Nanobody design against Spiroplasma cytidine deaminase

The target is cytidine deaminase from Spiroplasma: MKKEIIFEKLKLLLKNAYVPYSKFPVSCIVFLKDGTEVRGVNVENAAFPSGICAERVALPQVFAMGYNKNDIESLAIMTSSKGFGSPCGMCRQFMSELFDKNVDIEMFNIDKYLGKFTIDDFLPYQFSSKELK

The starting nanobody, numbered sequentially along its chain, is: QVQLQESGGGLVQAGGSLRLSCAASGRSFSDLLVGWFRQAPGKEREFVAAVFVETGATYNADSVKGRFTISRDNAKNTVSLQMNSLKPEDTAVYYCAAERVFALTSKGWEYWGQGTQVTVSS

Backbone model:
């Protein structure tokens, strides 16, 4: 799949996020090894702990559809940042349960493709999230 | 639920032009990413061009940039591929394919037409 097509899909999905508090939509697509795409956007809540990130919307659906974690090939994430927006600590922990080091995490911001990462890049690279934000 | 019907294929001399058309029926046209693929005998199917019907955004394979133009017509629920400066290596069966963009999940290029033959002679 061309990065440009993935970018456009992610950008269209951002419009569906429910983000009245932060105004910071995020979208993602989980790519399964059989070519299936499973999509998510973040949904905020006034009671902040009740909000759910895009990754946590998409990933549980993989299991509900009858797949398992070994069926996951990659994840693409777009944030509405103009810089490098990375998954929050809760989303990193959630992904770390499901992703081995072979799962590609492709990051996009509102303007462009930022690169390919693994879960190890987000967890062992634990310089403060303040340095990324 | 989405049916695709190609037309416009045929025989053309090198340097000539053809216009392929893909009529989409069934579910909402605006929900589609519509593309063209081609397959020469003994070769793998390759991506040619695609258009997001909702926005009109288009993407072309490098091998056809500058020669092929994909477009949409929302009134007729069709996607067209204008092929100019045709070369013998463009000879292939051309397939229209589609994917739903706003569906919760997708199998990728889920819907396919039957294909239309394009033959470019020297």
């Amino acid at each position: 799949m061309k990065k440009e097509i993935i970018f456009e899909k992610l950008k269209l999905l951002l419009k569906n996020a429910y983000v009245p508090y932060s105004k910071f939509p995020v979208s993602c697509i989980v790519f399964l090894k059989d070519g299936t795409e499973v999509r998510g956007v973040n949904v905020e809540n006034a009671a902040f702990p009740s909000g759910i990130c895009a990754e946590r919307v998409a990933l549980p659906q993989v299991f509900a559809m009858g797949y398992n974690k070994n069926d996951i090939e990659s994840l693409a994430i777009m944030t509405s940042s103009k810089g490098f927006g990375s998954p929050c600590g809760m989303c990193r922990q959630f992904m770390s349960e499901l992703f081995d080091k072979n799962v590609d995490i492709e990051m996009f911001n509102i303007d462009k493709y930022l690169g390919k990462f693994t879960i190890d890049d987000f967890l062992p690279y634990q310089f403060s999230s303040k340095e990324l934000k | 639920q989405v049916q695709l019907q190609e037309s416009g294929g045929g025989l053309v001399q090198a340097g000539g032009s053809l216009r392929l058309s893909c009529a989409a029926s069934g579910r909402s046209f605006s929900d589609l990413l519509v593309g063209w693929f081609r397959q020469a005998p003994g070769k793998e199917r390759e991506f040619v061009a695609a258009v997001f019907v909702e926005t009109g955004a288009t993407y072309n394979a490098d091998s056809v940039k500058g020669r092929f133009t994909i477009s949409r017509d929302n009134a007729k629920n069709t996607v067209s591929l204008q092929m100019n400066s045709l070369k013998p290596e463009d000879t292939a069966v051309y397939y229209c394919a589609a994917e739903r963009v706003f569906a919760l999940t997708s199998k990728g290029w889920e819907y396919w037409g039957q294909g239309t033959q394009v033959t470019v002679s020297s």

All structures and outcomes here are computed predictions, not experimental measurements.

The first step mutates binder Glu99 to Asp in CDR3, and predicted affinity turns out lower. Both residues form salt bridges with target Lys9 and Arg39 while lying near the like charge of target Glu37, and binder Lys107 even gains a salt bridge to target Asp34. These contacts do not explain the loss, though the shorter Asp may reach its partners less comfortably. The starting design remains the parent, the best design so far, on which the next step builds.

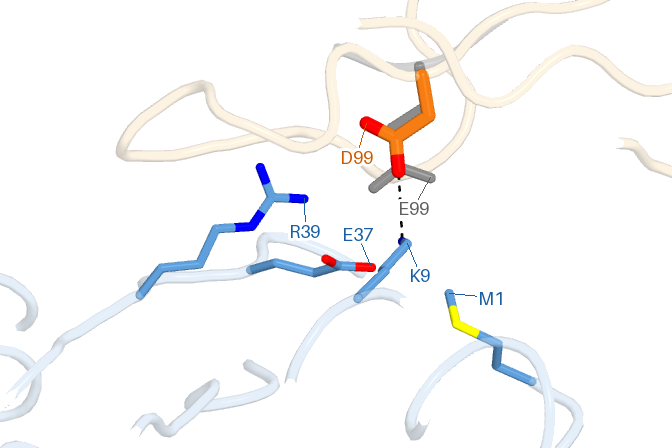
Binder Glu99 to Asp, with the old side chain gray, the new one orange, and target Lys9, Glu37 and Arg39 blue. Each close-up shows one of several predicted models, with close polar atoms joined by dashes; the discussion ignores those that don't recur across predictions.

It would seem that Tyr59 to Phe in CDR2, with Thr105 to Lys in CDR3, leaves predicted affinity about where it was. Phe59 still lies against target Glu4 and Ile5 and adds Met1, while Lys105 keeps target Met65 but trades Val38 for Thr36. Binder Ser106 and Lys107 gain hydrogen bonds to target Arg39 and the Asp34 backbone respectively, but binder Glu99 loses its salt bridge to Arg39. The gains and losses may cancel, and neither mutation is kept.

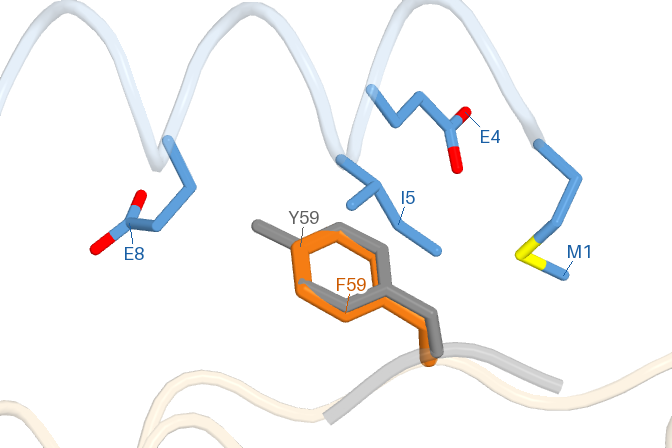
Binder Tyr59 to Phe beside target Met1, Glu4, Ile5 and Glu8.

The variant with Glu99 to Trp and Phe102 to Met is predicted to associate far less readily than the parent. It cannot be placed reliably on the target, so its contacts are unknown. In the parent, Glu99 pairs with target Lys9 and Arg39, and Phe102 rests on target Leu12. Replacing that acid with a bulky neutral ring is a plausible cause, but Met102 may contribute, and both are dropped.

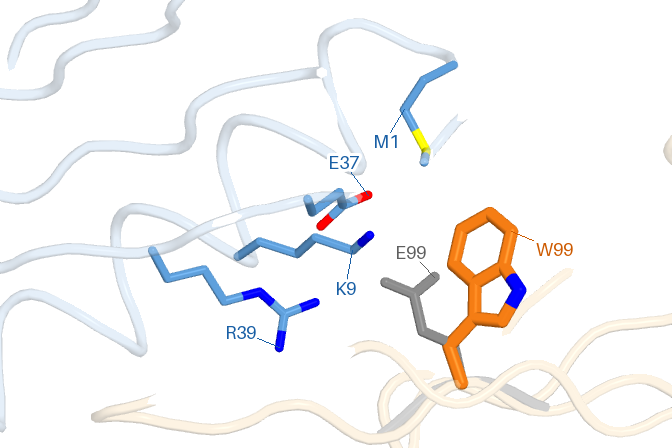
Binder Glu99 to Trp, overlaid on the parent's pose, with target Lys9, Glu37 and Arg39.

Thr55 to Tyr with Gly108 to Phe makes modelled binding far weaker, and no dependable complex emerges. In the parent, Thr55 in CDR2 hydrogen bonds to target Glu8, and Gly108 in CDR3 just grazes target Gly35. Either site may lack room for an aromatic ring, and the glycine may also help its loop bend. The parent stays.

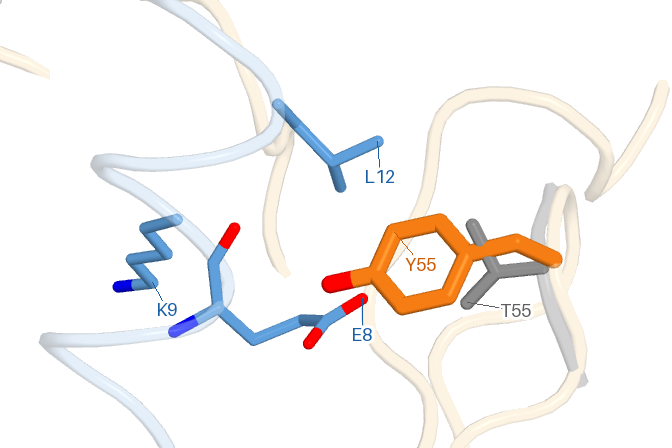
Binder Thr55 to Tyr, overlaid on the parent's pose, with target Glu8, Lys9 and Leu12.

Predicted affinity following Leu104 to Thr in CDR3 turns out higher. The backbone hydrogen bond to the main chain of target Arg39 survives, while the leucine's packing against target Gln61 disappears. No new contact accounts for the gain. A small, polar, beta-branched residue may suit the polar surroundings or favor the extended backbone that pairs with the target's strand. Thr104 is carried forward.

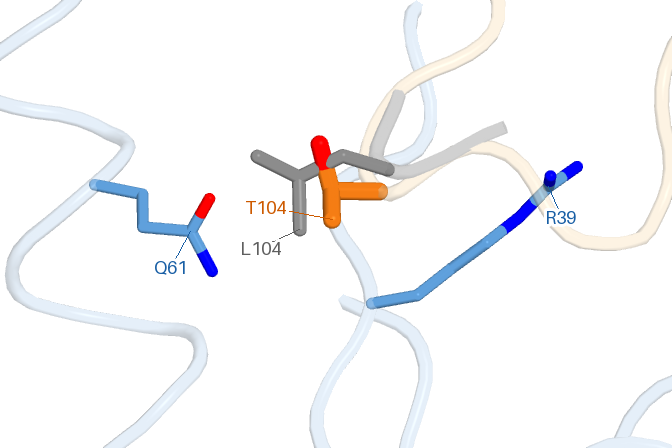
Binder Leu104 to Thr beside target Arg39 and Gln61.

Ala103 to Asp together with Thr105 to Ile appears to leave computed affinity higher. Asp103 keeps the backbone hydrogen bond to target Arg39, Ile105 covers target Val38 and Met65 as the threonine did, and binder Phe102 now also reaches target Leu13. Isoleucine plausibly matches its nonpolar patch better, and an acid may be welcome near Arg39, but the two effects cannot be separated. Both mutations enter the parent.

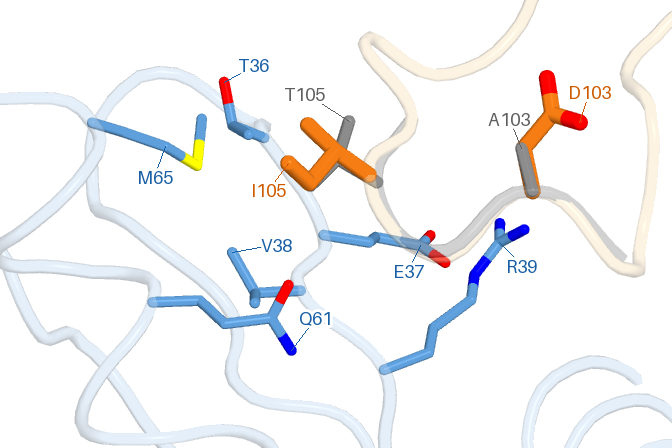
Binder Ala103 to Asp and Thr105 to Ile with target Val38, Arg39, Gln61 and Met65.

With Thr55 to Ser and Arg100 to Asp, the nanobody is expected to associate more readily than the parent. Ser55 preserves the hydrogen bond to target Glu8, and Asp100 in CDR3 preserves the backbone hydrogen bond to target Arg39, so the contacts offer no explanation. Removing a positive charge near target Lys9 and Arg39 could help, as could the smaller serine. Both are kept.

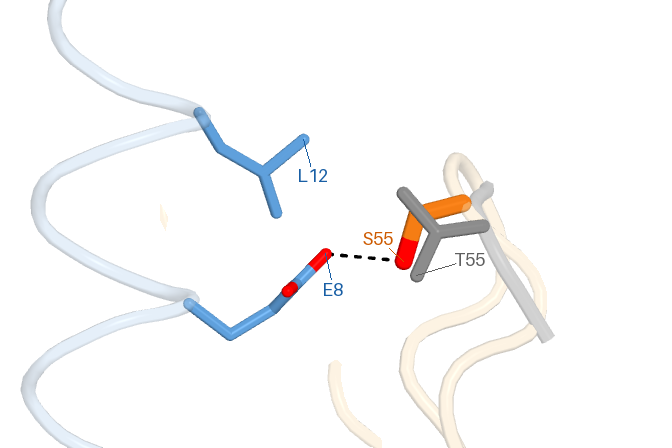
Binder Thr55 to Ser beside target Glu8 and Leu12.

Tyr59 to Trp with Ser106 to Arg makes predicted binding much weaker, leaving no trustworthy placement. The parent's Tyr59 lies against target Glu4 and Ile5 and hydrogen bonds to the Glu4 backbone, while its Ser106 pairs backbone to backbone with target Glu37. Arginine might look like a natural partner for that acid, but either larger side chain could crowd a close fit. Neither is kept.

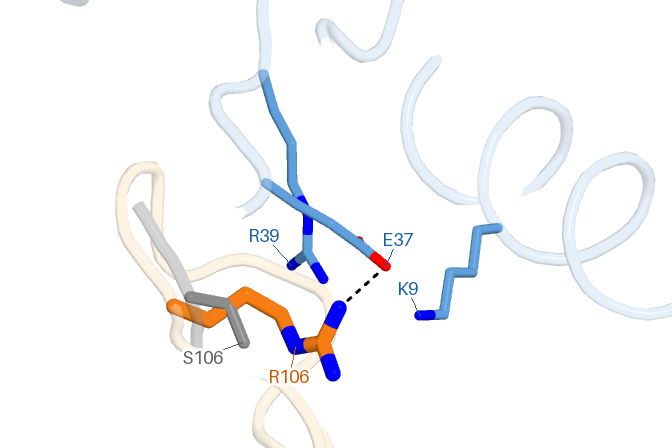
Binder Ser106 to Arg with target Lys9, Glu37 and Arg39.

Computed affinity following Asp100 to Ala turns out essentially unchanged. Alanine makes the same backbone hydrogen bond to target Arg39, and binder Tyr59 loses its bond to the target Glu4 backbone at little apparent cost. The acid at position 100 thus seems dispensable, which suggests that the earlier gain came from removing Arg100, introducing Ser55, or both. The parent retains Asp100.

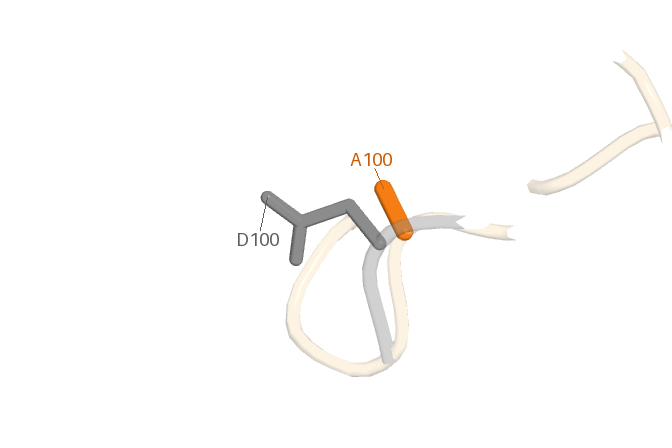
Binder Asp100 to Ala, with no target residue near enough to be drawn.

It would seem that Glu54 to Phe with Val101 to Asp leaves predicted affinity far lower, with no reliable binding arrangement. In the parent, Glu54 in CDR2 touches target Leu12 and forms a salt bridge with Lys15. Binder Val101 nestles against target Lys9 and Leu12 while its backbone bonds to Arg39. Pressing a charge against Leu12 is probably costly, and losing the salt bridge may add to that. Both mutations are discarded.

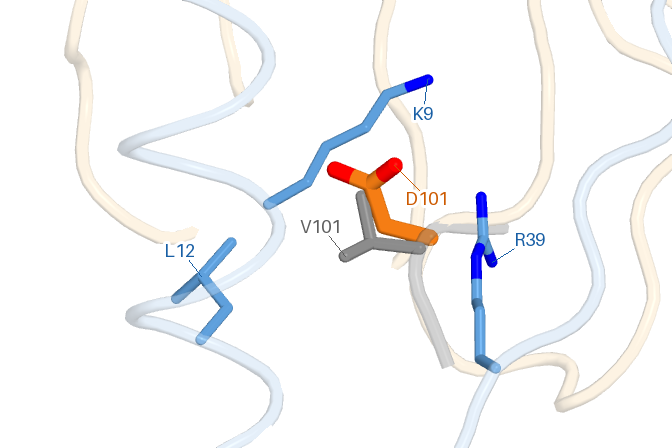
Binder Val101 to Asp with target Lys9, Leu12 and Arg39.

The variant carrying Leu33 to Ser and Thr104 to Leu is predicted to associate far less readily than the parent, and its position on the target is uncertain. The parent's Leu33, in CDR1, only brushes target Ile5 and Lys9, while its Thr104 pairs with the backbone of target Arg39. Leu104 supported that same pairing in the starting design, so the size of this loss casts suspicion on Ser33. The parent is unchanged.

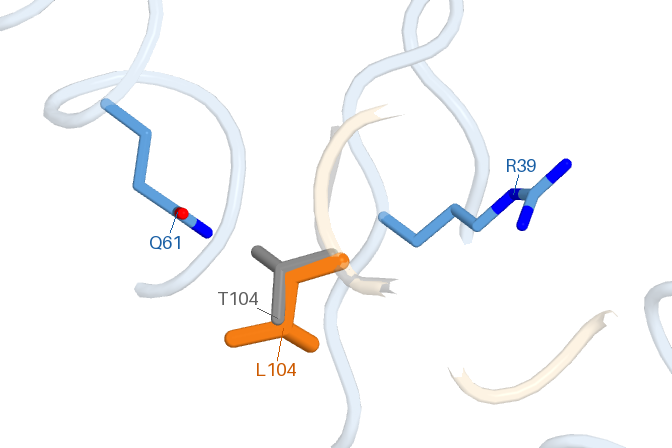
Binder Thr104 to Leu beside target Arg39 and Gln61.

Leu33 to Ser, this time with Thr104 to Ser, makes modelled binding far weaker and gives no credible complex. Serine could in principle keep the backbone bond that Thr104 makes to target Arg39, so the shared Ser33 is again the likelier cause. Leu33 may support the binding loops despite its slight contact with the target, although it is never mutated alone. Neither mutation is kept.

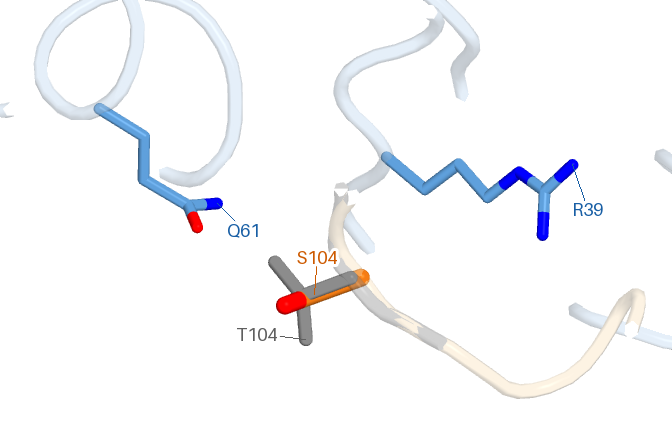
Binder Thr104 to Ser beside target Arg39 and Gln61.

Predicted affinity following Phe52 to Tyr in CDR2 turns out far lower, and the variant has no well-defined placement. The parent's Phe52 sits against a target helix, among Ile5, Glu8, Lys9 and Leu12. Tyrosine adds only a hydroxyl, which suggests a snug site with no room or no hydrogen-bond partner for that group. Phe52 stays.

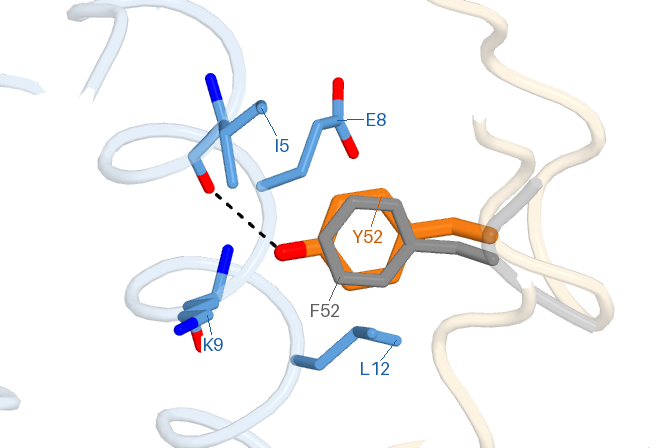
Binder Phe52 to Tyr among target Ile5, Glu8, Lys9 and Leu12.

Glu54 to Thr with Ile105 to Tyr appears to leave computed affinity much lower. Thr54 still touches target Leu12 but lacks the salt bridge to Lys15. Tyr105 contacts target Val38 and Met65 as isoleucine did, yet binder Lys107 loses its salt bridge to target Asp34 and its hydrogen bond to Thr36. The larger ring may shift this part of CDR3, and the polar losses at either site could explain the drop. The parent stands.

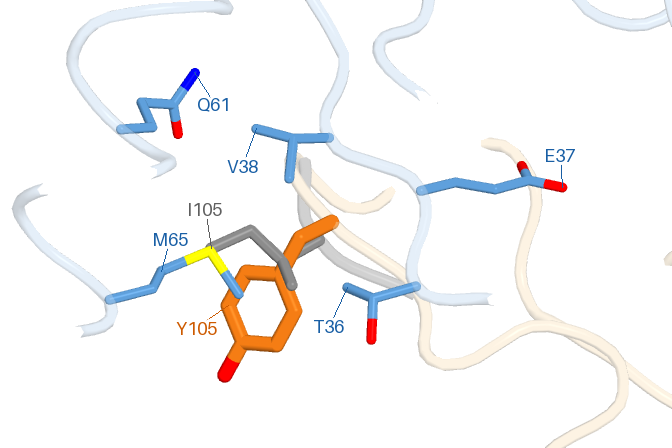
Binder Ile105 to Tyr with target Thr36, Val38 and Met65.

Phe52 to Arg with Thr104 to Asp makes predicted binding far weaker, and no convincing complex results. Arg52 puts a positive charge where the ring packed against target Ile5, Glu8, Lys9 and Leu12, a site that does not accept even tyrosine. Asp104 may also disturb the backbone pairing with target Arg39, so the blame cannot be divided. Both are dropped.

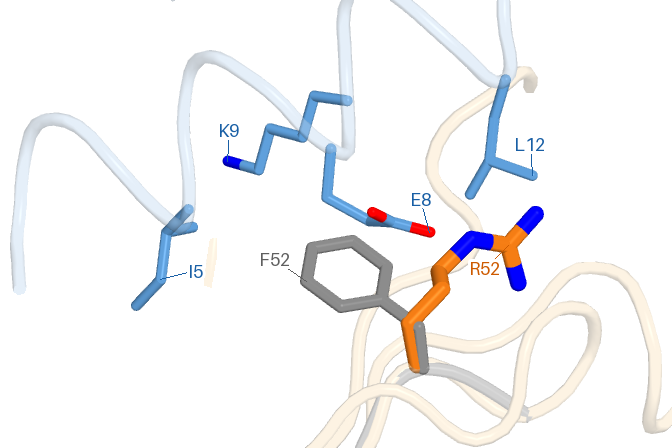
Binder Phe52 to Arg, overlaid on the parent's pose, with target Ile5, Glu8, Lys9 and Leu12.

The best design carries Thr55 to Ser, Arg100 to Asp, Ala103 to Asp, Leu104 to Thr and Thr105 to Ile. Its interface is modelled with confidence, and it is predicted to bind far better than the starting nanobody.

Its sequence is: QVQLQESGGGLVQAGGSLRLSCAASGRSFSDLLVGWFRQAPGKEREFVAAVFVESGATYNADSVKGRFTISRDNAKNTVSLQMNSLKPEDTAVYYCAAEDVFDTISKGWEYWGQGTQVTVSS

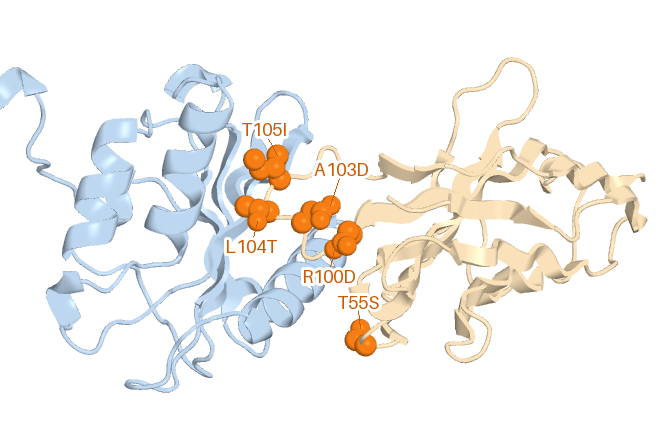
The whole final complex, with the target pale blue, the binder pale orange and the mutated side chains as orange spheres.

The predictions favor a binder that holds both a helix and a strand of this target. On the helix, around target Ile5, Lys9 and Leu12, they favor nonpolar packing from binder Phe52, Val101 and Phe102, with the clearest evidence for phenylalanine at 52. Around these, the best design has a small hydroxyl side chain at 55 for target Glu8, an acid at 54 for target Lys15, and an aromatic ring at 59, where Phe may serve as well as Tyr.

Along the strand, CDR3 binds target Glu37 and Arg39 largely through its backbone. The favored binder side chains are Glu rather than Asp at 99, Asp or Ala at 100, Thr rather than Leu at 104, and Asp103 together with Ile105, which covers target Val38 and Met65. Binder Lys107 adds polar contacts with target Asp34, Thr36 and Tyr67.

The predictions argue against adding polarity at binder position 52. With less certainty, because these mutations come in pairs, they also disfavor a charge at 101, serine in place of Leu33, and bulkier side chains at 54, 55, 59, 99, 106 and 108 or an aromatic ring at 105.